# Recognition of bacterial TsaE by a helical minibinder

A phenylalanine, set among leucines on a target helix, lay at the center of this binding site, with charged and polar residues around the rim. The target was the bacterial tRNA threonylcarbamoyladenosine biosynthesis protein TsaE, and the binder had 64 residues in four helices.

Target sequence: MGIVSFATTPVLLARFFHVLCRIHNVRKTVEFFCNSPEETEAIARAIAGILRSGDVVSLEGELGSGKTFFTRAVAKALGYAERVTSPTFVLEKRYPLPDNSRGLTLIAHYDLYRLDSYAELADIGFEDLPEGAVALVEWGDRFLTELPPEVIRVIFTITDATSRRVRIECDEERARELTKQQAPGVGVTPER

Starting binder: SQEEEYDRMYDLALEAPEAFRAGDQRAFIRAAKALLRTPSFRRMYQRMGLYAEMMAYLDELERQ

A model of the two together, with the target as the first chain:
């Protein structure tokens, strides 16, 4: 209890500290060094394998760093067989997912490059996505402070013409799962 | 500045429980209120239906 006592709403405090424990654990980092698009695609498959209903993934990096390629690879890994292109001018595209054992029903694909305010994103239903949806948000760092605290960040750095560093920021449980779900023989090594 | 504000939210999420464990009520209230006012945390707490109640609780503690 400490020197100072809070006498009047222990349920509120307990709830608050429970939330803080969850938030405290969302800043784990896993790094992958990808020497080819195929190795980047392997990381996308790993991300797809740890996604849950309601997840928001922020895809960050300079123009041409691979955000849309990554989105396409995640969608493919979740069973979406159709064309995936950046929704830069329309803000949002939705990709229905086939039946799966994980309860994921939809990818909502966003591109915030041209967005003037977060209110525009909220107005098109970003905060009211249906059960089973996951959001993949290109340029999510433009409005990082507006995204959920548990946002999964995928940050691309161009290191060479065909090479990328992919840094993933997420909770500890997901970070461990990403390490376990690394595809054998891809040549990408998670940072330990 | 988005990155800096985002980082501050996580710093506050560490500071508040630390201040509480140390028995520093003034520091706890200050950090908790600052955290709840960040756009991301405020929005989350509003969706839970708990934002106004938590802020009122912290205000009452501050007056004591």
């Amino acid at each position: 209890m400490g020197i100072v006592s809070f006498a009047t709403t222990p349920v509120l405090l307990a709830r608050f500290f429970h939330v803080l424990c969850r938030i405290h654990n969302v800043r784990k980092t896993v790094e992958f060094f990808c020497n080819s698009p195929e190795e980047t695609e392997a990381i996308a498959r790993a991300i797809a394998g740890i996604l849950r209903s309601g997840d928001v993934v922020s895809l960050e990096g300079e123009l041409g760093s691979g955000k849309t390629f990554f989105t396409r690879a995640v969608a493919k890994a979740l069973g979406y067989a159709e064309r995936v292109t950046s929704p830069t001018f329309v803000l949002e595209k939705r990709y229905p997912l086939p039946d799966n054992s994980r309860g994921l029903t939809l990818i909502a694909h966003y591109d915030l490059y041209r967005l003037d305010s977060y209110a525009e994103l909220a107005d098109i239903g970003f905060e009211d996505l249906p059960e089973g949806a996951v959001a993949l948000v290109e340029w999510g760092d433009r409005f990082l402070t507006e995204l959920p605290p548990e946002v999964i960040r995928v940050i691309f750095t161009i290191t060479d013409a065909t090479s990328r560093r992919v840094r993933i920021e997420c909770d500890e449980e997901r970070a461990r799962e990403l390490t376990k779900q690394q595809a054998p023989g891809v040549g990408v090594t998670p940072e330990r | 500045s988005q990155e800096e504000e985002y980082d501050r939210m996580y710093d506050l999420a560490l500071e508040a429980p630390e201040a509480f464990r140390a028995g520093d009520q003034r520091a706890f209230i200050r950090a908790a209120k600052a955290l709840l006012r960040t756009p991301s945390f405020r929005r989350m707490y509003q969706r839970m239906g708990l934002y106004a109640e938590m802020m009122a609780y912290l205000d009452e503690l501050e007056r004591q």

All structures and changes in binding came from computational prediction, and none from laboratory measurement. Each step applied swaps to the incumbent, the best design so far. Swapped residues belong to the binder, and the partners they touch belong to the target.

1. Y10L/A13V replaced a tyrosine that lay against target I23, V26 and R27 and hydrogen-bonded to the P149 backbone, and an alanine that grazed L20 and I23. Relative to the start, the predicted interaction was stronger, and both swaps were kept. V13 met L20, I23 and H24, probably filling space that alanine had left empty. L10 retained V26 and R27, while binder Y6 took over the P149 bond and binder D11 paired with R27.

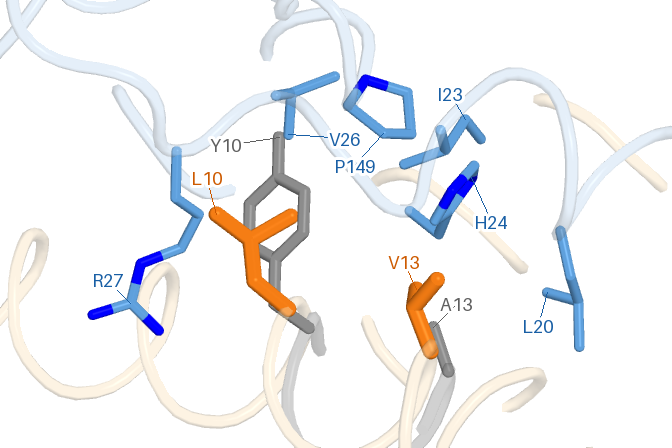
Y10L/A13V beside target L20, I23, H24 and R27, with old side chains gray, new ones orange and target residues blue. These views use one predicted model apiece and draw its polar contacts as dashes; some don't hold up in repeat predictions, and the text doesn't count them.

2. E53M/M54I changed two helix 4 residues touching target L12, of which M54 also reached F16. Impaired binding followed in the prediction, and the incumbent stayed. Both new residues met L12, but I54 missed F16, perhaps for lack of reach. Binder L10 and D11 also lost their hold on R27.

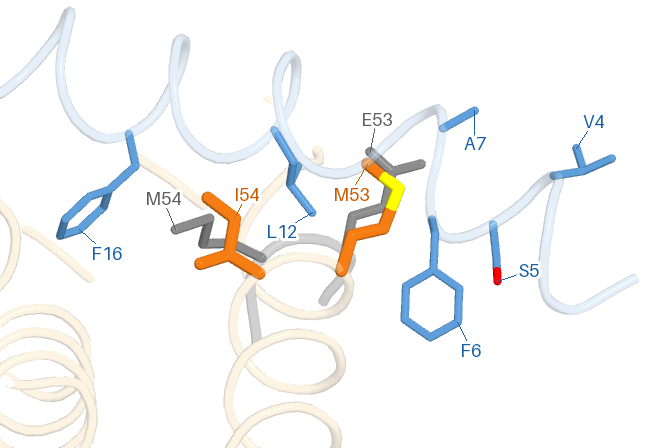
E53M/M54I near target L12 and F16.

3. R47N/L50Y replaced an arginine salt-bridged to target E127 and D128 and a leucine that skimmed L12 and R15. The pair seemed unfavorable to modelled binding and was dropped. Y50 settled against L12 and R15, but N47 had no lasting partner, suggesting that the added packing could not repay the lost charge pairing.

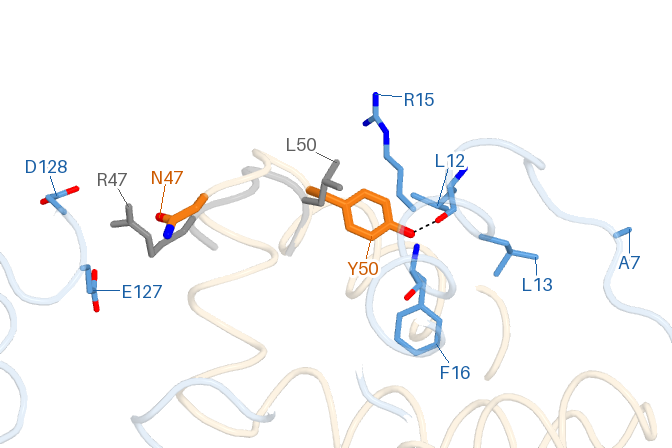
R47N/L50Y with target L12, R15, E127 and D128.

4. D7V/A31L altered an aspartate that brushed target R27 and a helix 2 alanine with no steady target contact. The computed interaction became stronger, and this variant became the incumbent. Neither position gained a partner, although binder Y57 regained L12. The contacts offered little explanation.

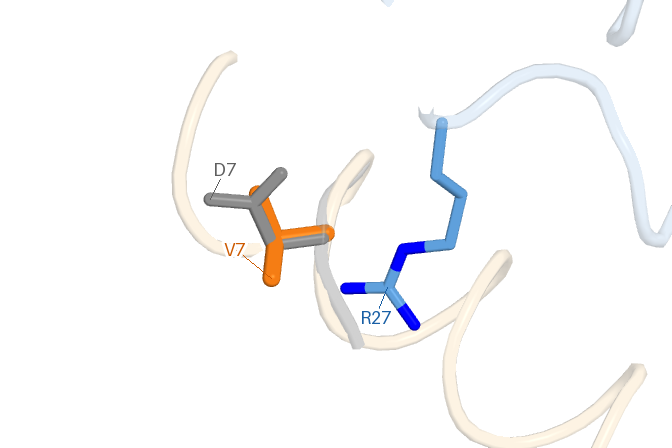
D7V beside target R27.

5. E5D/L10E/D11E changed helix 1, where E5 rested on target T145, L10 lay against V26 and R27, and D11 paired with R27. Severe impairment was predicted, and the set was discarded. D5 scarcely reached T145, E11 lost the salt bridge, and E10 sat near the like charge of target E169. Repulsion probably compounded the lost contacts.

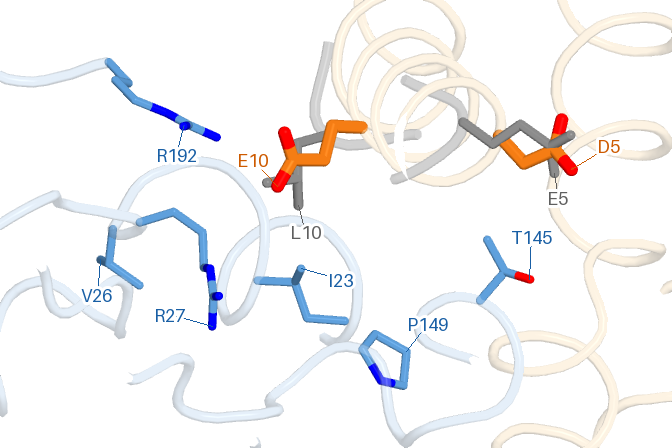
E5D/L10E with target V26, R27 and T145.

6. Q2Y/V7K/L36P replaced a glutamine hydrogen-bonded to target L144 and T145, a valine at the edge of R27, and a leucine against F16. The swaps appeared highly unfavorable to predicted binding and were rejected. The binder could not be placed with confidence. Lost hydrogen bonds or a proline distorting helix 2 were plausible causes.

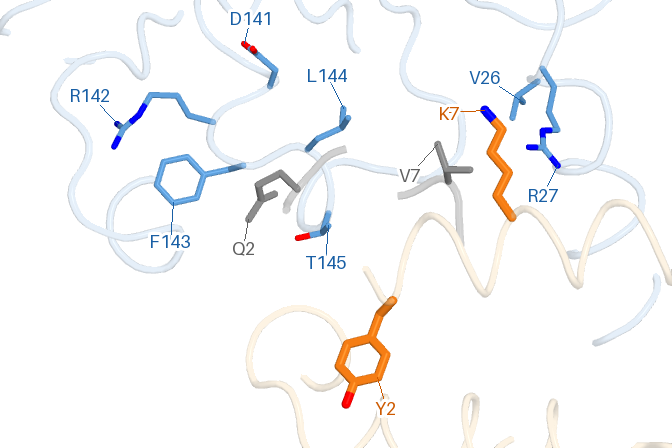
Q2Y/V7K laid onto the incumbent's pose, near target R27, L144 and T145.

7. Y6R/M44F exchanged a tyrosine touching target L144, V151 and the P149 backbone, and a methionine against V19. The modelled interaction was far weaker than the incumbent's, so neither swap was kept. R6 preserved the backbone bond but lost V151 and approached the positive R153, while F44 still met V19. Charge repulsion or the rigid ring's bulk may have been responsible.

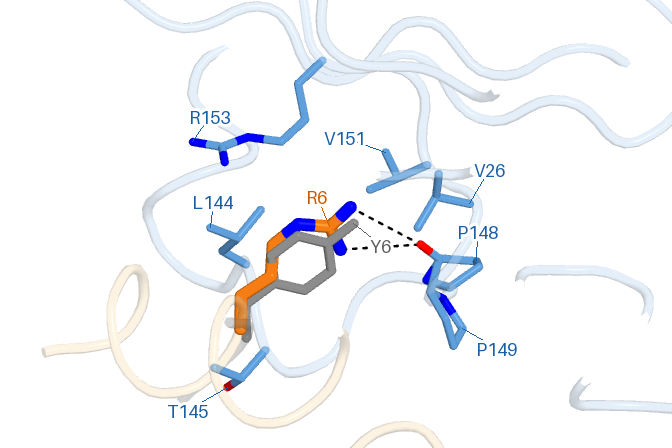
Y6R among target L144, P149, V151 and R153.

8. E5L/F28L changed the glutamate on target T145 and a helix 2 ring that spanned L13, F16 and F17. A large loss of predicted binding followed, and the incumbent stood. No reliable arrangement emerged. Leucine may have been too small to cover this aromatic patch, though its effect could not be separated from that of E5L.

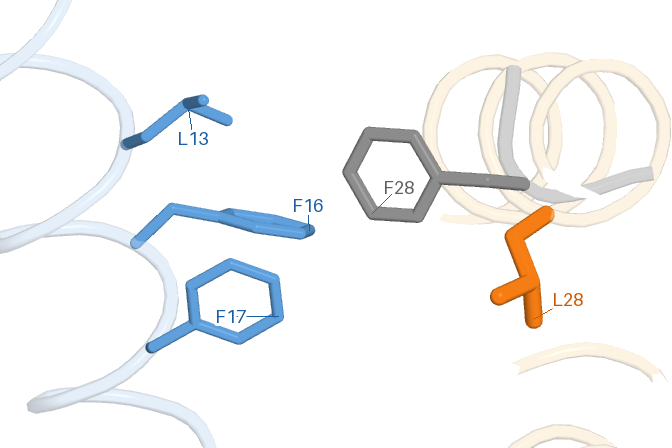
F28L laid onto the incumbent's pose, with target L13, F16 and F17.

9. E5D/L35V shortened side chains that touched target T145 and the F16 and L20 pair, respectively. This seemed very unfavorable to computed binding and was not retained. The binder's position became uncertain. Both replacements have less reach and favor helices less, either of which could have mattered.

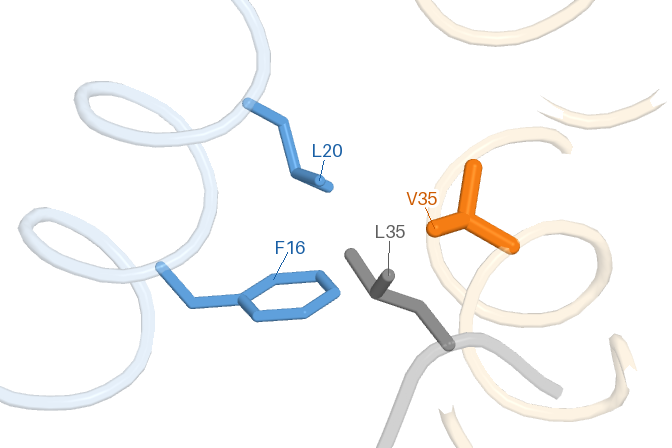
L35V beside target F16 and L20.

10. Y6R/L14R/A56D replaced the tyrosine on target L144 and V151, a leucine on H24, and an alanine without a steady partner. The predicted interaction was neither clearly stronger nor weaker, and the incumbent remained. R14 only grazed H24, and D56 found no partner. R6 again approached R153 but now also paired with E169, which may have offset the repulsion.

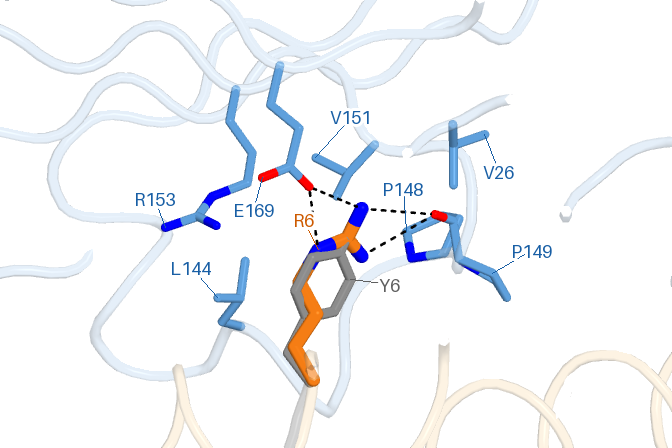
Y6R with target L144, R153 and E169.

11. A16V/S40M enlarged an alanine that brushed target L20 and a serine that touched P149 and shared a backbone hydrogen bond with T145. Modelled binding was impaired, and the pair was dropped. V16 gained packing against F16 and L20, while M40 touched T145 and P149 without the hydrogen bond. A small residue at position 40 may have let the backbones approach more closely.

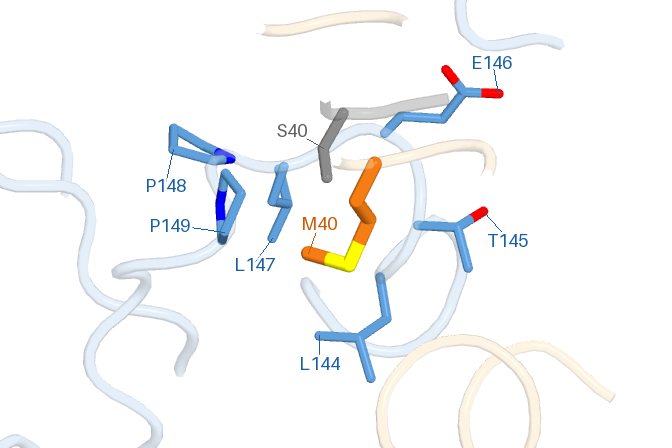
S40M beside target T145 and P149.

12. M9D/F28D/E53D put aspartate at positions that had touched target P149, the patch of L13, F16 and F17, and L12, respectively. The set appeared strongly unfavorable to predicted binding and was discarded. No trustworthy complex resulted, probably because burying carboxylates against nonpolar surfaces strips them of water without compensation.

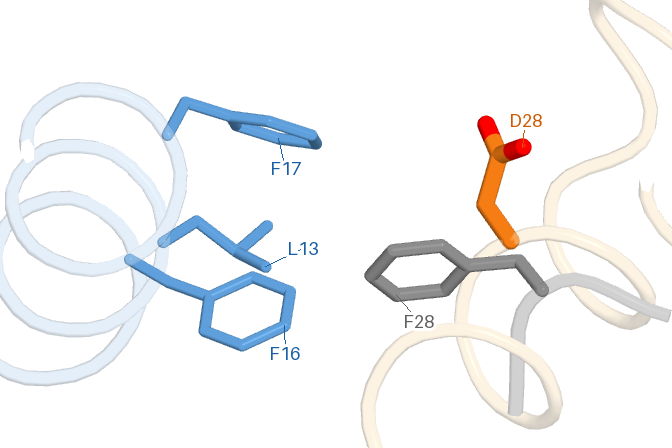
F28D laid onto the incumbent's pose, facing target L13, F16 and F17.

13. Q2N/R47V replaced the glutamine bonded to target L144 and T145 and the arginine that engaged the E127 backbone and D128. The computed interaction was weaker, so the incumbent held. N2 bonded instead to the backbone of D141 and R142, and V47 hardly reached E127. Both positions may have needed their longer polar side chains.

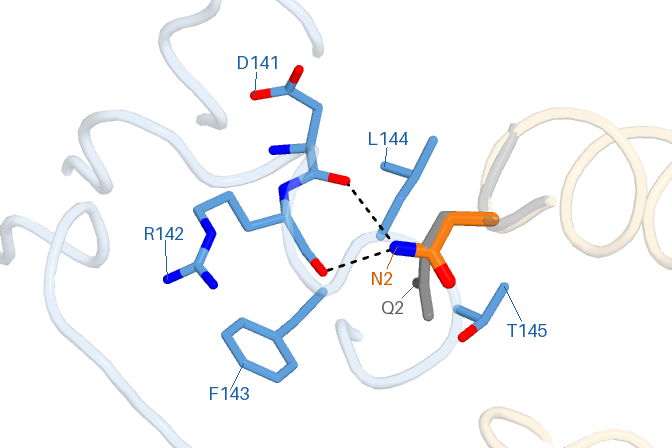
Q2N with target D141, R142, L144 and T145.

14. Y6R/V7D/M54F changed the tyrosine on target L144 and V151, the valine near R27, and the methionine on F16. Enhanced binding was predicted, and all three swaps were carried forward. R6 paired with E169 despite nearby R153, the restored D7 formed a salt bridge with R27, and F54 covered L12, L13 and F16. Since earlier variants with Y6R had brought no gain, the broader ring or the R27 bridge probably contributed, though neither was tested alone.

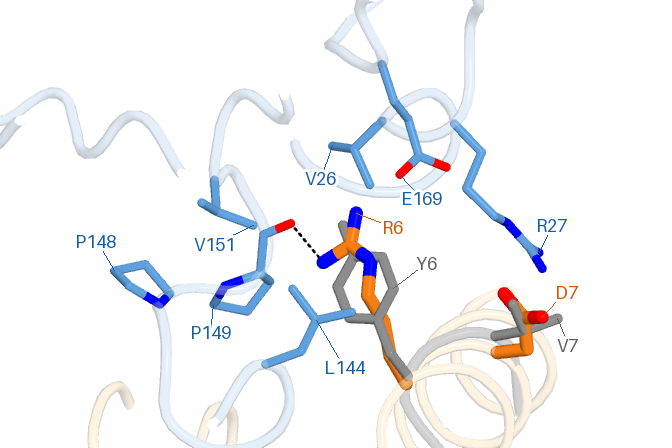
Y6R/V7D with target R27, L144, P149 and E169.

15. F20Y/L50R altered a ring against target L13 and F17 and a leucine against R15. In the new incumbent, the pair seemed highly unfavorable to modelled binding and was rejected. The binding geometry was unresolved. A buried hydroxyl, or an arginine facing the positive R15, could have explained the loss.

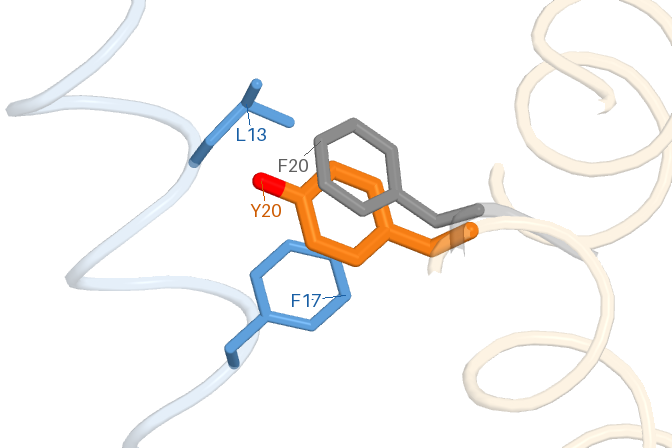
F20Y laid onto the incumbent's pose, near target L13 and F17.

16. R43H/Y57I replaced an arginine that lay on target Y118 and bridged E127 and E146, and a tyrosine on L12 and L13. The predicted interaction was far weaker, and the swaps were not kept. The variant had no dependable placement. Histidine, shorter and mostly neutral, probably could not sustain the salt bridges, and isoleucine offered less surface than the ring.

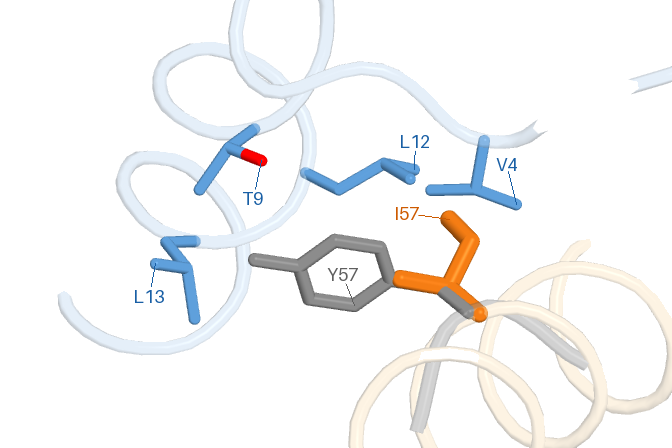
Y57I laid onto the incumbent's pose, with target T9, L12 and L13.

The best design came from step 14 and was predicted to bind far better than the start, with a confidently modelled interface. It carried Y6R/Y10L/A13V/A31L/M54F, position 7 having returned to aspartate.

Final binder: SQEEERDRMLDLVLEAPEAFRAGDQRAFIRLAKALLRTPSFRRMYQRMGLYAEFMAYLDELERQ

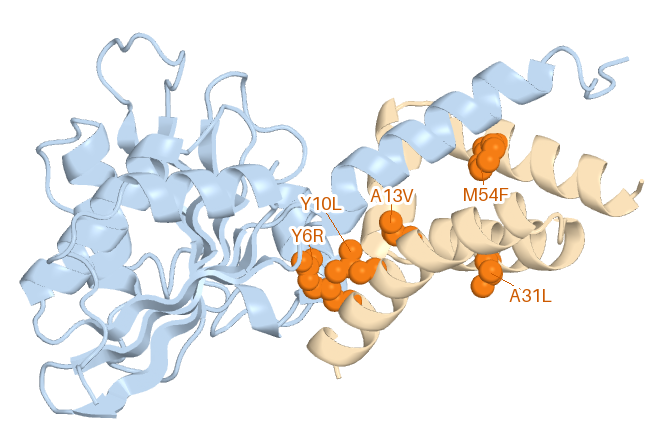
The final complex, with the target pale blue, the binder pale orange and side chains that differ from the start as orange spheres.

The predictions favored broad nonpolar cover of the target helix around F16, supplied by aromatic rings at binder positions 20, 28, 41, 54 and 57 and aliphatic side chains at 10, 13 and 35. At the rim they favored complementary charges: binder D7 and D11 toward target R27, binder R6 toward E169, and binder R43 toward E127 and E146. The binder's long Q2 and R47 and small S40 made hydrogen bonds to the target backbone.

Because swaps came in groups, these individual preferences remained inferences. The changes to avoid, on the computed evidence, were shrinking the central hydrophobic residues or making them polar, shortening the rim's hydrogen-bonding side chains, placing proline in a contact helix, and bringing like charges together without a compensating partner.